Substitutions in a minibinder against a nuclear transport factor 2 family protein

The target is a nuclear transport factor 2 family protein from Actinomycetota, possibly one domain of it.

Target sequence: MKSDQFRAAAESKDFSGVEEIFSPDVVFNSPFVFRPYHGLEPLKVLLGNVVEVLEDFRYIAHTETGDTAVLVFEAAVGDRLLNGVDVLRFGDDGKVAEMSVMIRPMSGLQAVGEEMSRRMEAAGVKPA

Starting binder: SEEEALRALWEKKARIRAAAWKQSGDALEDARERYEKTLRRKGLSEEFVEQIGEFLSRQFRAAR

Folding the sequences together gives this model.
Amino acid sequence: MKSDQFRAAAESKDFSGVEEIFSPDVVFNSPFVFRPYHGLEPLKVLLGNVVEVLEDFRYIAHTETGDTAVLVFEAAVGDRLLNGVDVLRFGDDGKVAEMSVMIRPMSGLQAVGEEMSRRMEAAGVKPA
Amino acid sequence: SEEEALRALWEKKARIRAAAWKQSGDALEDARERYEKTLRRKGLSEEFVEQIGEFLSRQFRAAR
Repeated sequence: MKSDQFRAAAESKDFSGVEEIFSPDVVFNSPFVFRPYHGLEPLKVLLGNVVEVLEDFRYIAHTETGDTAVLVFEAAVGDRLLNGVDVLRFGDDGKVAEMSVMIRPMSGLQAVGEEMSRRMEAAGVKPA
Repeated sequence: SEEEALRALWEKKARIRAAAWKQSGDALEDARERYEKTLRRKGLSEEFVEQIGEFLSRQFRAAR
């Protein structure tokens, strides 16, 4: 599947090869704020941090149809257990052109958001 | 002590995960390996990882 490279990077917690997975003009839709992030530079910072924030990460479902992949995950932050979904849309170059993340429940989303907000502020990365 | 507080912290986390993973139908060996991987990534010693892994295994067996 076209999403296999993304899955492998997420499971290994290693997005150092972001240019091979994502289009240069990739759009990332965060579960925390409405405005998206654009481009590889902010995405590399986001993914590099979120892999450290999410504990016990694993995908429990994975489907790909046409140019869309849906990957469902389980993870934890501290004492908060959570579920999430990564939705990937592939562009004409075969790379991820858009990525959206959804998380439940509210308490898990909030715990991830608090940690990520701290890290993104320290890195100076903001949405568009 | 600091050691007692650290152990209590990771044991509490282990108890929560063991209950959830038992209920999801995970194999004990997979659950233990998953949690031990997290502990190693946090930089905890192999001795501590093994101790907490054993604790998780006991919780997993005891969970409904």

All structures and binding outcomes here are computed from models of the complex, not measured.

1. The binder is changed by L9I+K13R, and predicted binding improves. Both positions lie in helix 1. K13 rests against target G78; arginine keeps that contact and adds a salt bridge to target D79, in the same loop. Position 9 makes no steady contact with either side chain. The new bridge is the likelier cause, though the pair is not separated, and both substitutions enter the running best.

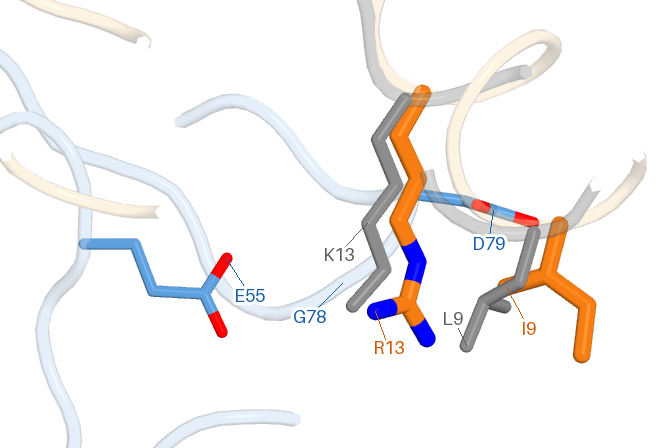
K13R and L9I near target E55, G78 and D79, with old side chains gray, new ones orange and target residues blue. These views use one predicted model apiece and draw its polar contacts as dashes; the text counts only contacts that most of the models share.

2. Relative to the running best, R17W+R41Y makes a much poorer predicted binder, with no reliable placement on the target. In helix 1, R17 bridges target E55 and D56, hydrogen-bonds to the G78 backbone and lies against L81. In helix 2, R41 leans on the target's K13 and pairs with its E52. Neutral aromatic rings cannot form salt bridges, so either substitution could be responsible.

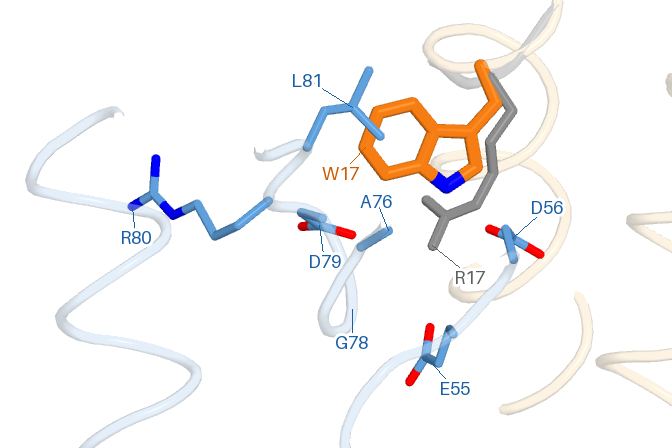
R17W laid onto the earlier pose, with target E55, D56, G78 and L81.

3. Probably, R13M+A20S leaves the binder holding the target far less tightly, and the model cannot settle on a pose. Methionine is long enough that it might still cover target G78, but it has no charge to offer D79. A20, further along helix 1, only grazes target L81, and serine puts a polar group beside that leucine. Both could contribute.

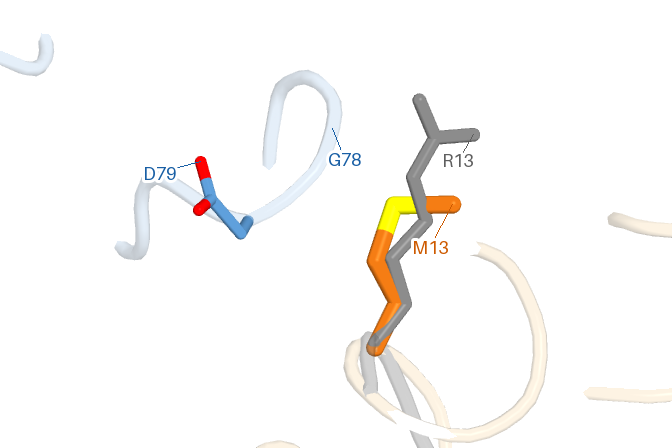
R13M beside target G78 and D79.

4. Of the running best and the R13K+T38Q variant, the better predicted binder is the running best, by a wide margin. The variant has no dependable pose. T38, in helix 2, sits against target E55 and hydrogen-bonds to both the backbone and side chain of D56, a close fit that a longer glutamine may not reproduce. Since the starting design docks with lysine at 13, suspicion falls mainly on T38Q, though it is not tested alone.

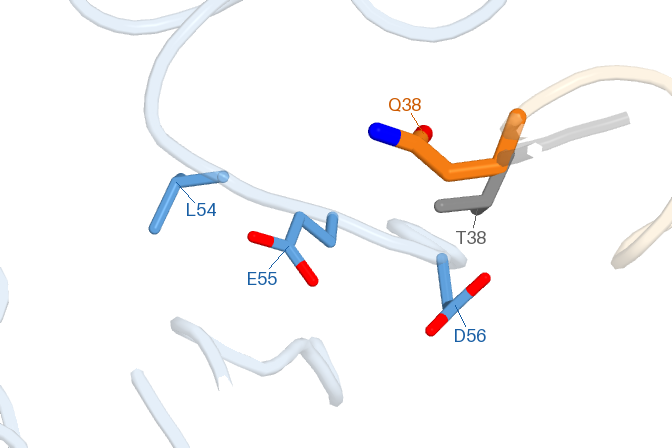
T38Q beside target L54, E55 and D56.

5. K12R appears beneficial to predicted binding and joins the running best. In helix 1, K12 both packs against target D79 and forms a salt bridge with it. Arginine loses the packing but keeps the bridge. The contacts show no obvious gain, although a guanidinium group can engage a carboxylate through paired hydrogen bonds, which may suit this site better.

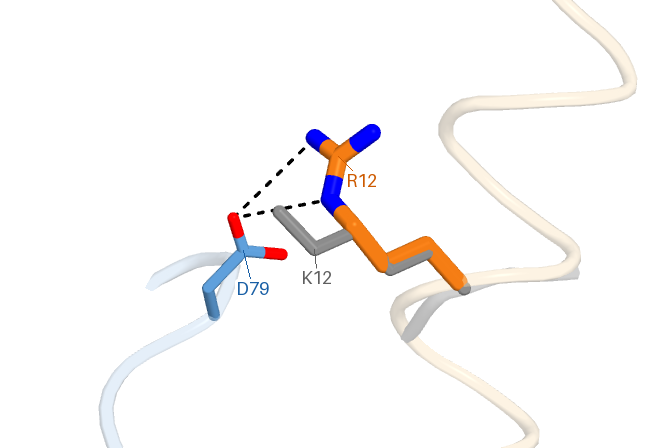
K12R beside target D79.

6. The binder is changed by R12E, and what follows is a severe drop in predicted binding, with no credible docking. The salt bridge to target D79 cannot survive the charge reversal. Losing it is the likely problem, perhaps made worse by placing a glutamate opposite an aspartate.

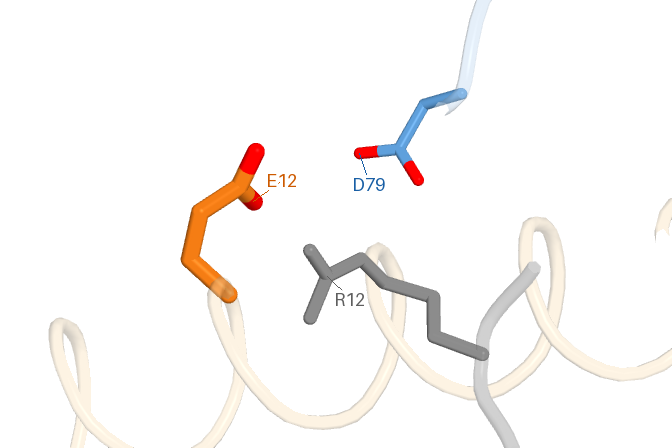
R12E laid onto the earlier pose, with target D79.

7. Relative to the running best, A19Q+Y35F is expected to bind much more weakly. The binder still docks, but its pose shifts. Position 19, in helix 1, has no lasting target contact before or after. Y35, in helix 2, brushes target D56, and phenylalanine loses that touch. The tyrosine hydroxyl may matter, but so light a contact hardly explains the size of the effect, and A19Q may share the blame.

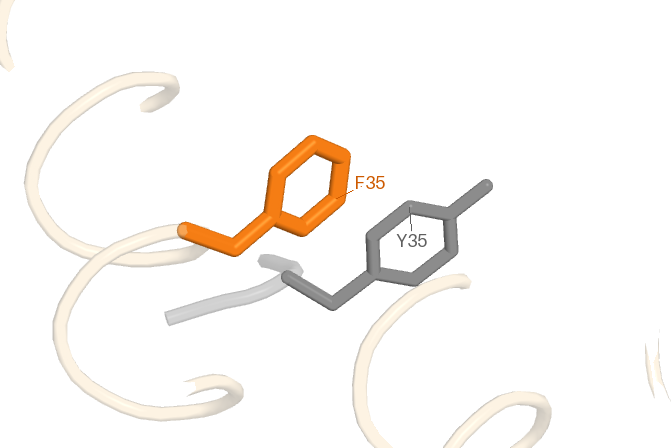
Y35F with the old binder laid onto the new pose, and no target residue close enough to draw.

8. Probably, S24G+A27S leaves the binder holding the target about as tightly, and the running best is unchanged. S24, at the end of helix 1, has only a glancing contact with target R58, which glycine gives up. Position 27, in the following loop, makes no steady contact either way. This edge of the interface seems to tolerate small side chains.

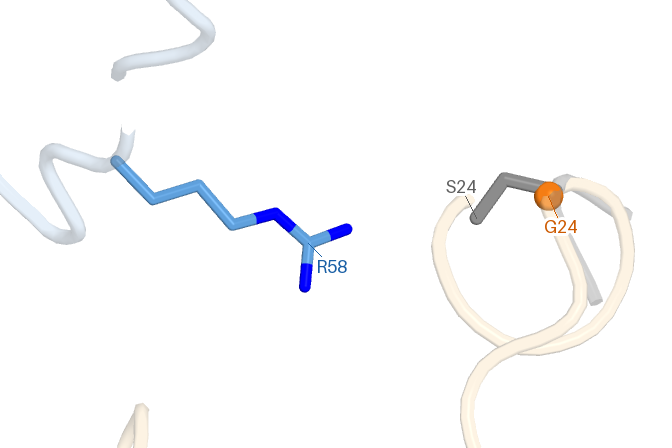
S24G beside target R58.

9. Between the running best and the Y35E variant, the prediction strongly favors the running best. The variant cannot be placed with confidence. This time the tyrosine is changed alone, so it evidently matters more than its light touch on target D56 suggests. As in round 7, something specific to tyrosine may be lost, and an acid near D56 could add repulsion.

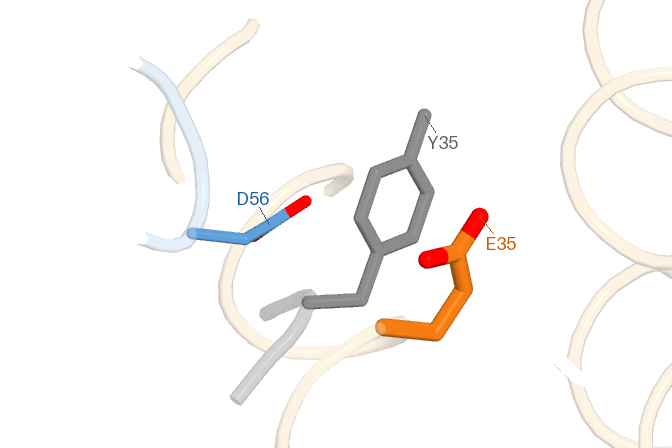
Y35E beside target D56.

10. R17L+R34K appears highly detrimental to modelled binding, leaving no convincing pose. Leucine cannot replace the bridges from R17 to target E55 and D56, or its hydrogen bond to G78. R34, in helix 2, now lies across target D56 and R58, hydrogen-bonds to the D56 backbone and bridges E74, despite the like charge of R58 nearby. Lysine keeps the charge but has fewer hydrogen-bond donors to spread among those partners. The two effects cannot be separated.

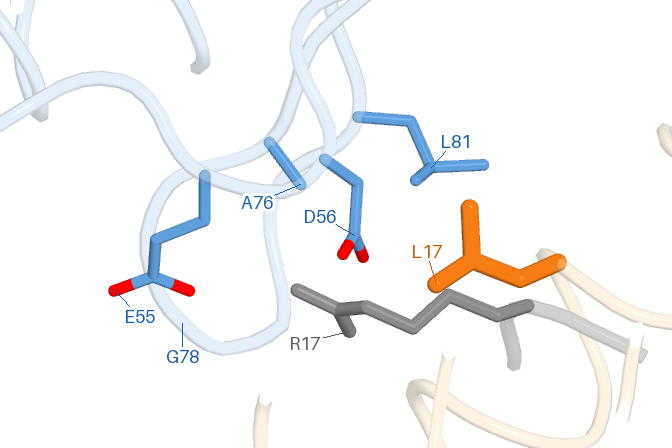
R17L with target E55, D56, G78 and L81.

11. The binder is changed by R13N+S24W. Predicted binding is badly impaired, and the docking becomes uncertain. Asparagine is short and neutral, so it cannot keep the salt bridge from R13 to target D79. Tryptophan puts a bulky ring where serine just reaches target R58, and the tolerance of glycine there says little about room for something so large.

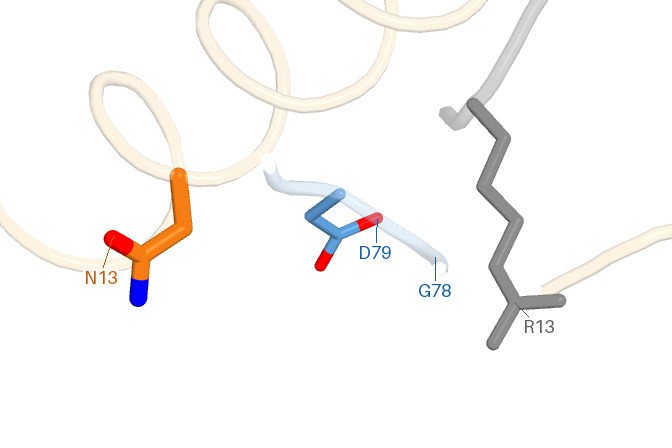
R13N laid onto the earlier pose, with target G78 and D79.

12. Compared with the running best, R12Y+I16V makes a far weaker predicted binder, again without a trustworthy pose. Tyrosine removes a positive partner of target D79. I16, a turn further along helix 1, packs against target D79 and L81, and valine, one carbon smaller, may fill that space less well. This round alone cannot apportion the loss.

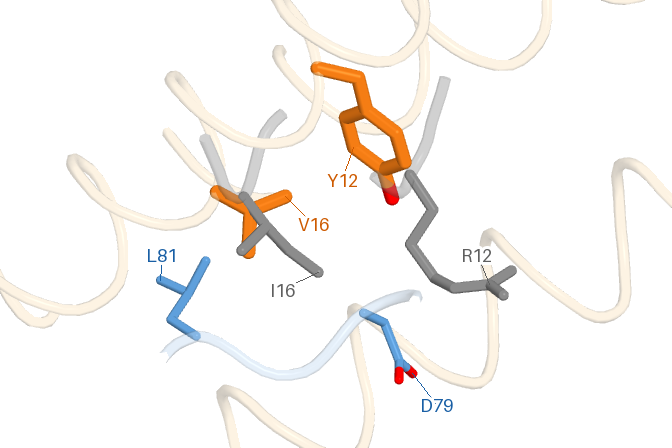
I16V and R12Y beside target D79 and L81.

13. Probably, Y35H leaves the binder gripping the target much less tightly, and no firm pose emerges. Histidine is aromatic and polar, yet it does not stand in for tyrosine beside target D56. Taken with the phenylalanine and glutamate variants, this suggests that the full ring and its hydroxyl are needed, perhaps to support the binder's own structure. The target contacts do not settle it.

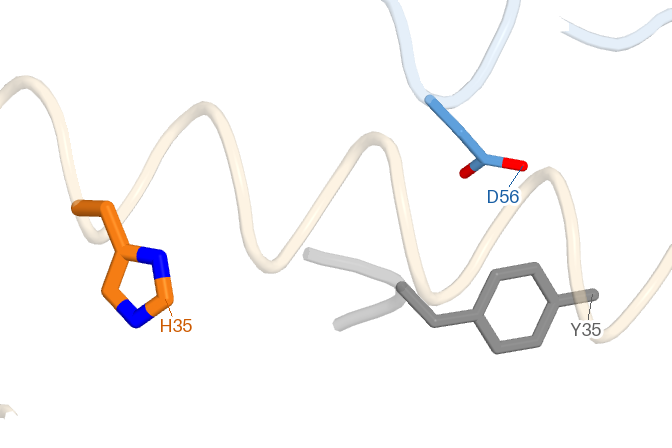
Y35H laid onto the earlier pose, with target D56.

14. Of the running best and the R12G+K42R variant, the running best is predicted to bind far better, though the variant still docks. In helix 2, arginine preserves the packing and salt bridge of K42 with target E55 and adds a hydrogen bond to the E52 backbone. Glycine at 12, however, loses target D79, and the neighboring R13 loses its bridge to D79 too. That loss, perhaps with a glycine-weakened helix, seems to outweigh any gain at 42.

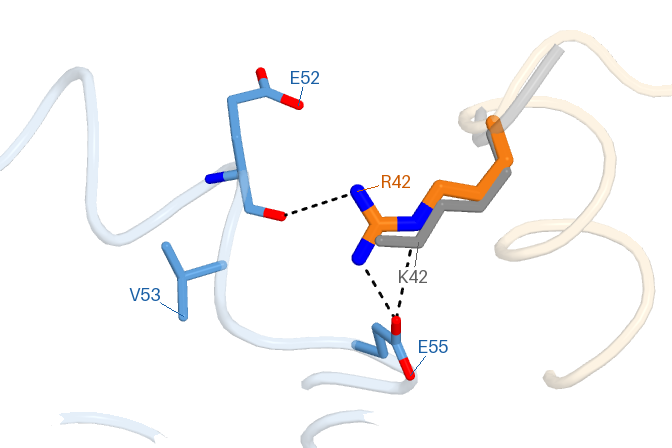
K42R beside target E52, V53 and E55.

15. W10Y+L39M appears favorable for predicted binding, and both substitutions are carried into the running best. Neither position 10 in helix 1 nor position 39 in helix 2 makes steady contact with the target, before or after. The contacts therefore do not explain the gain. An adjustment in how the binder's helices pack is possible, but neither substitution can be credited individually.

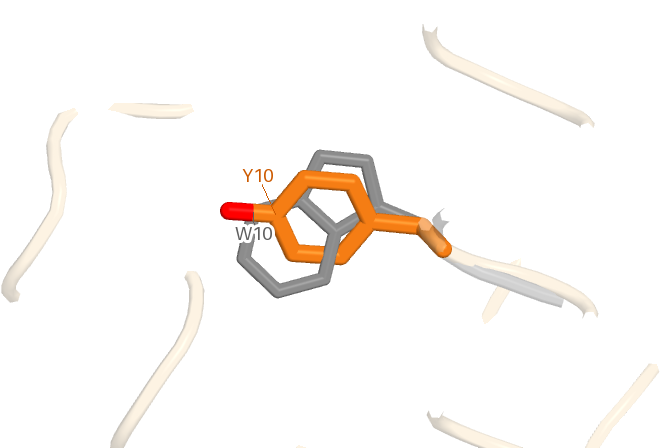
W10Y, with no target residue close enough to draw.

16. The binder is changed by R41Q+K42N, and the computed result is a large loss of binding. Glutamine still rests on the target's K13 but gives up the bridge to E52, while asparagine loses target E55 altogether. Binder R34 also loses its hydrogen bond to the D56 backbone and its bridge to E74. These positive charges may therefore help seat the rest of helix 2.

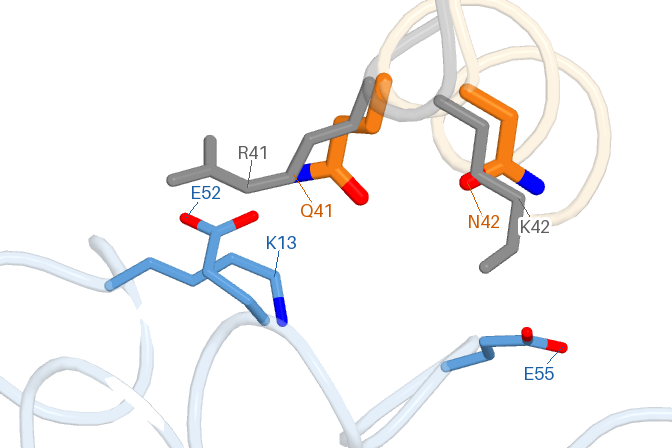
R41Q and K42N with target K13, E52 and E55.

17. Relative to the running best, R13I+R41F is predicted to be a much worse binder, with no well-defined pose. Hydrophobic side chains replace the arginines that pair with target D79 and E52. They might still offer packing, but cannot balance either carboxylate. This agrees with the earlier neutral replacements at 13 and 41, all of which also come in pairs.

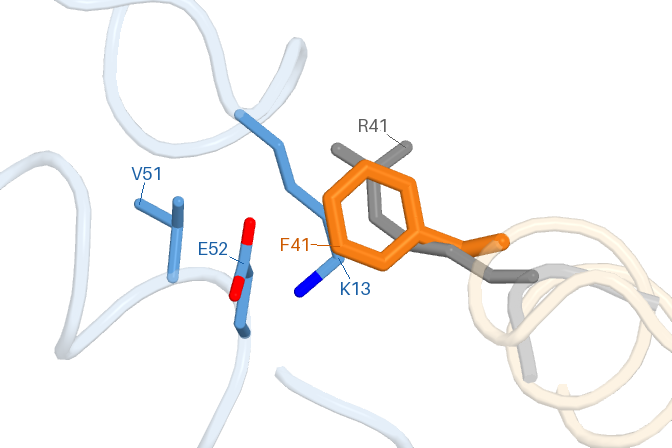
R41F with target K13, V51 and E52.

18. Probably, R12Y on its own leaves the binder far more loosely bound, and the model finds no secure placement. Tyrosine is thus sufficient for a loss like that in round 12, leaving the effect of I16V unknown. Glutamate, glycine and tyrosine at 12 all forfeit the salt bridge to target D79, which argues that the positive charge is what counts.

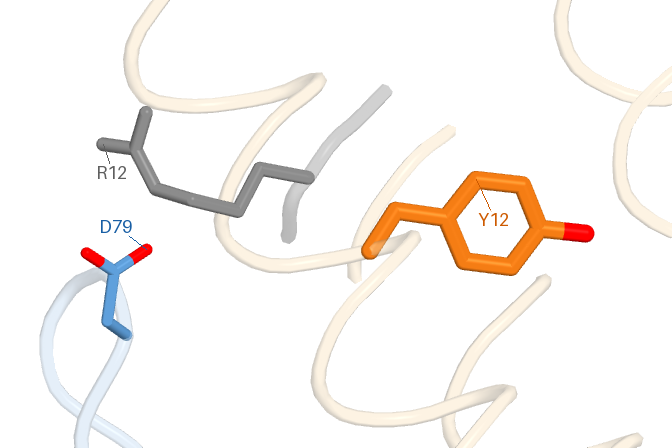
R12Y laid onto the earlier pose, with target D79.

19. Between the running best and the R17T+R34D variant, the running best is by far the better predicted binder. The variant has no reliable docking. Threonine lacks the reach and charge to bridge target E55 and D56. Aspartate at 34 might complement target R58, but it would also face the acidic D56 and E74, so easing one repulsion may create others.

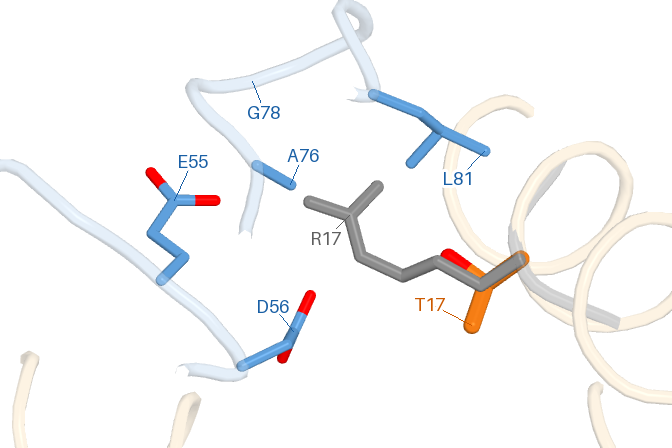
R17T laid onto the earlier pose, with target E55, D56, G78 and L81.

The best design overall comes from round 15 and carries L9I+W10Y+K12R+K13R+L39M. It is predicted to bind far better than the start, with a confidently modelled interface.

Final binder: SEEEALRAIYERRARIRAAAWKQSGDALEDARERYEKTMRRKGLSEEFVEQIGEFLSRQFRAAR

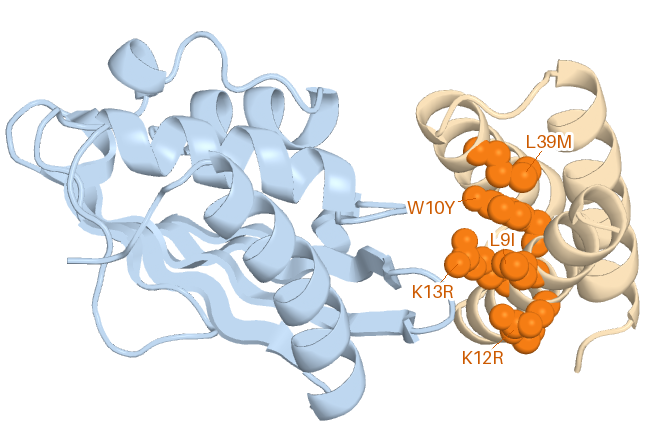
The final complex, with the target pale blue, the binder pale orange and side chains that differ from the start as orange spheres.

The predictions favor a binder that meets this target's acidic surface with long, positively charged side chains. On helix 1, that means arginine at 12 and 13 for target D79, and at 17 for E55, D56 and the G78 backbone. On helix 2, it means R34 for the D56 backbone and E74, R41 for E52 and K42 for E55. Position 12 has the most direct evidence, since the others are only changed in pairs.

Among these charges, the favored design keeps hydrophobic I16 against target D79 and L81, a compact hydrogen-bonding T38 at D56, and Y35, for which no replacement tried holds up. Binder W21 packs on target D56 and binder D26 pairs with target R58, though neither is tested. The models argue against neutralizing or reversing the basic residues, or trading them for hydrophobic bulk. They leave more freedom for small side chains at 24 and 27, and suggest that conservative substitutions away from the contact surface can also help.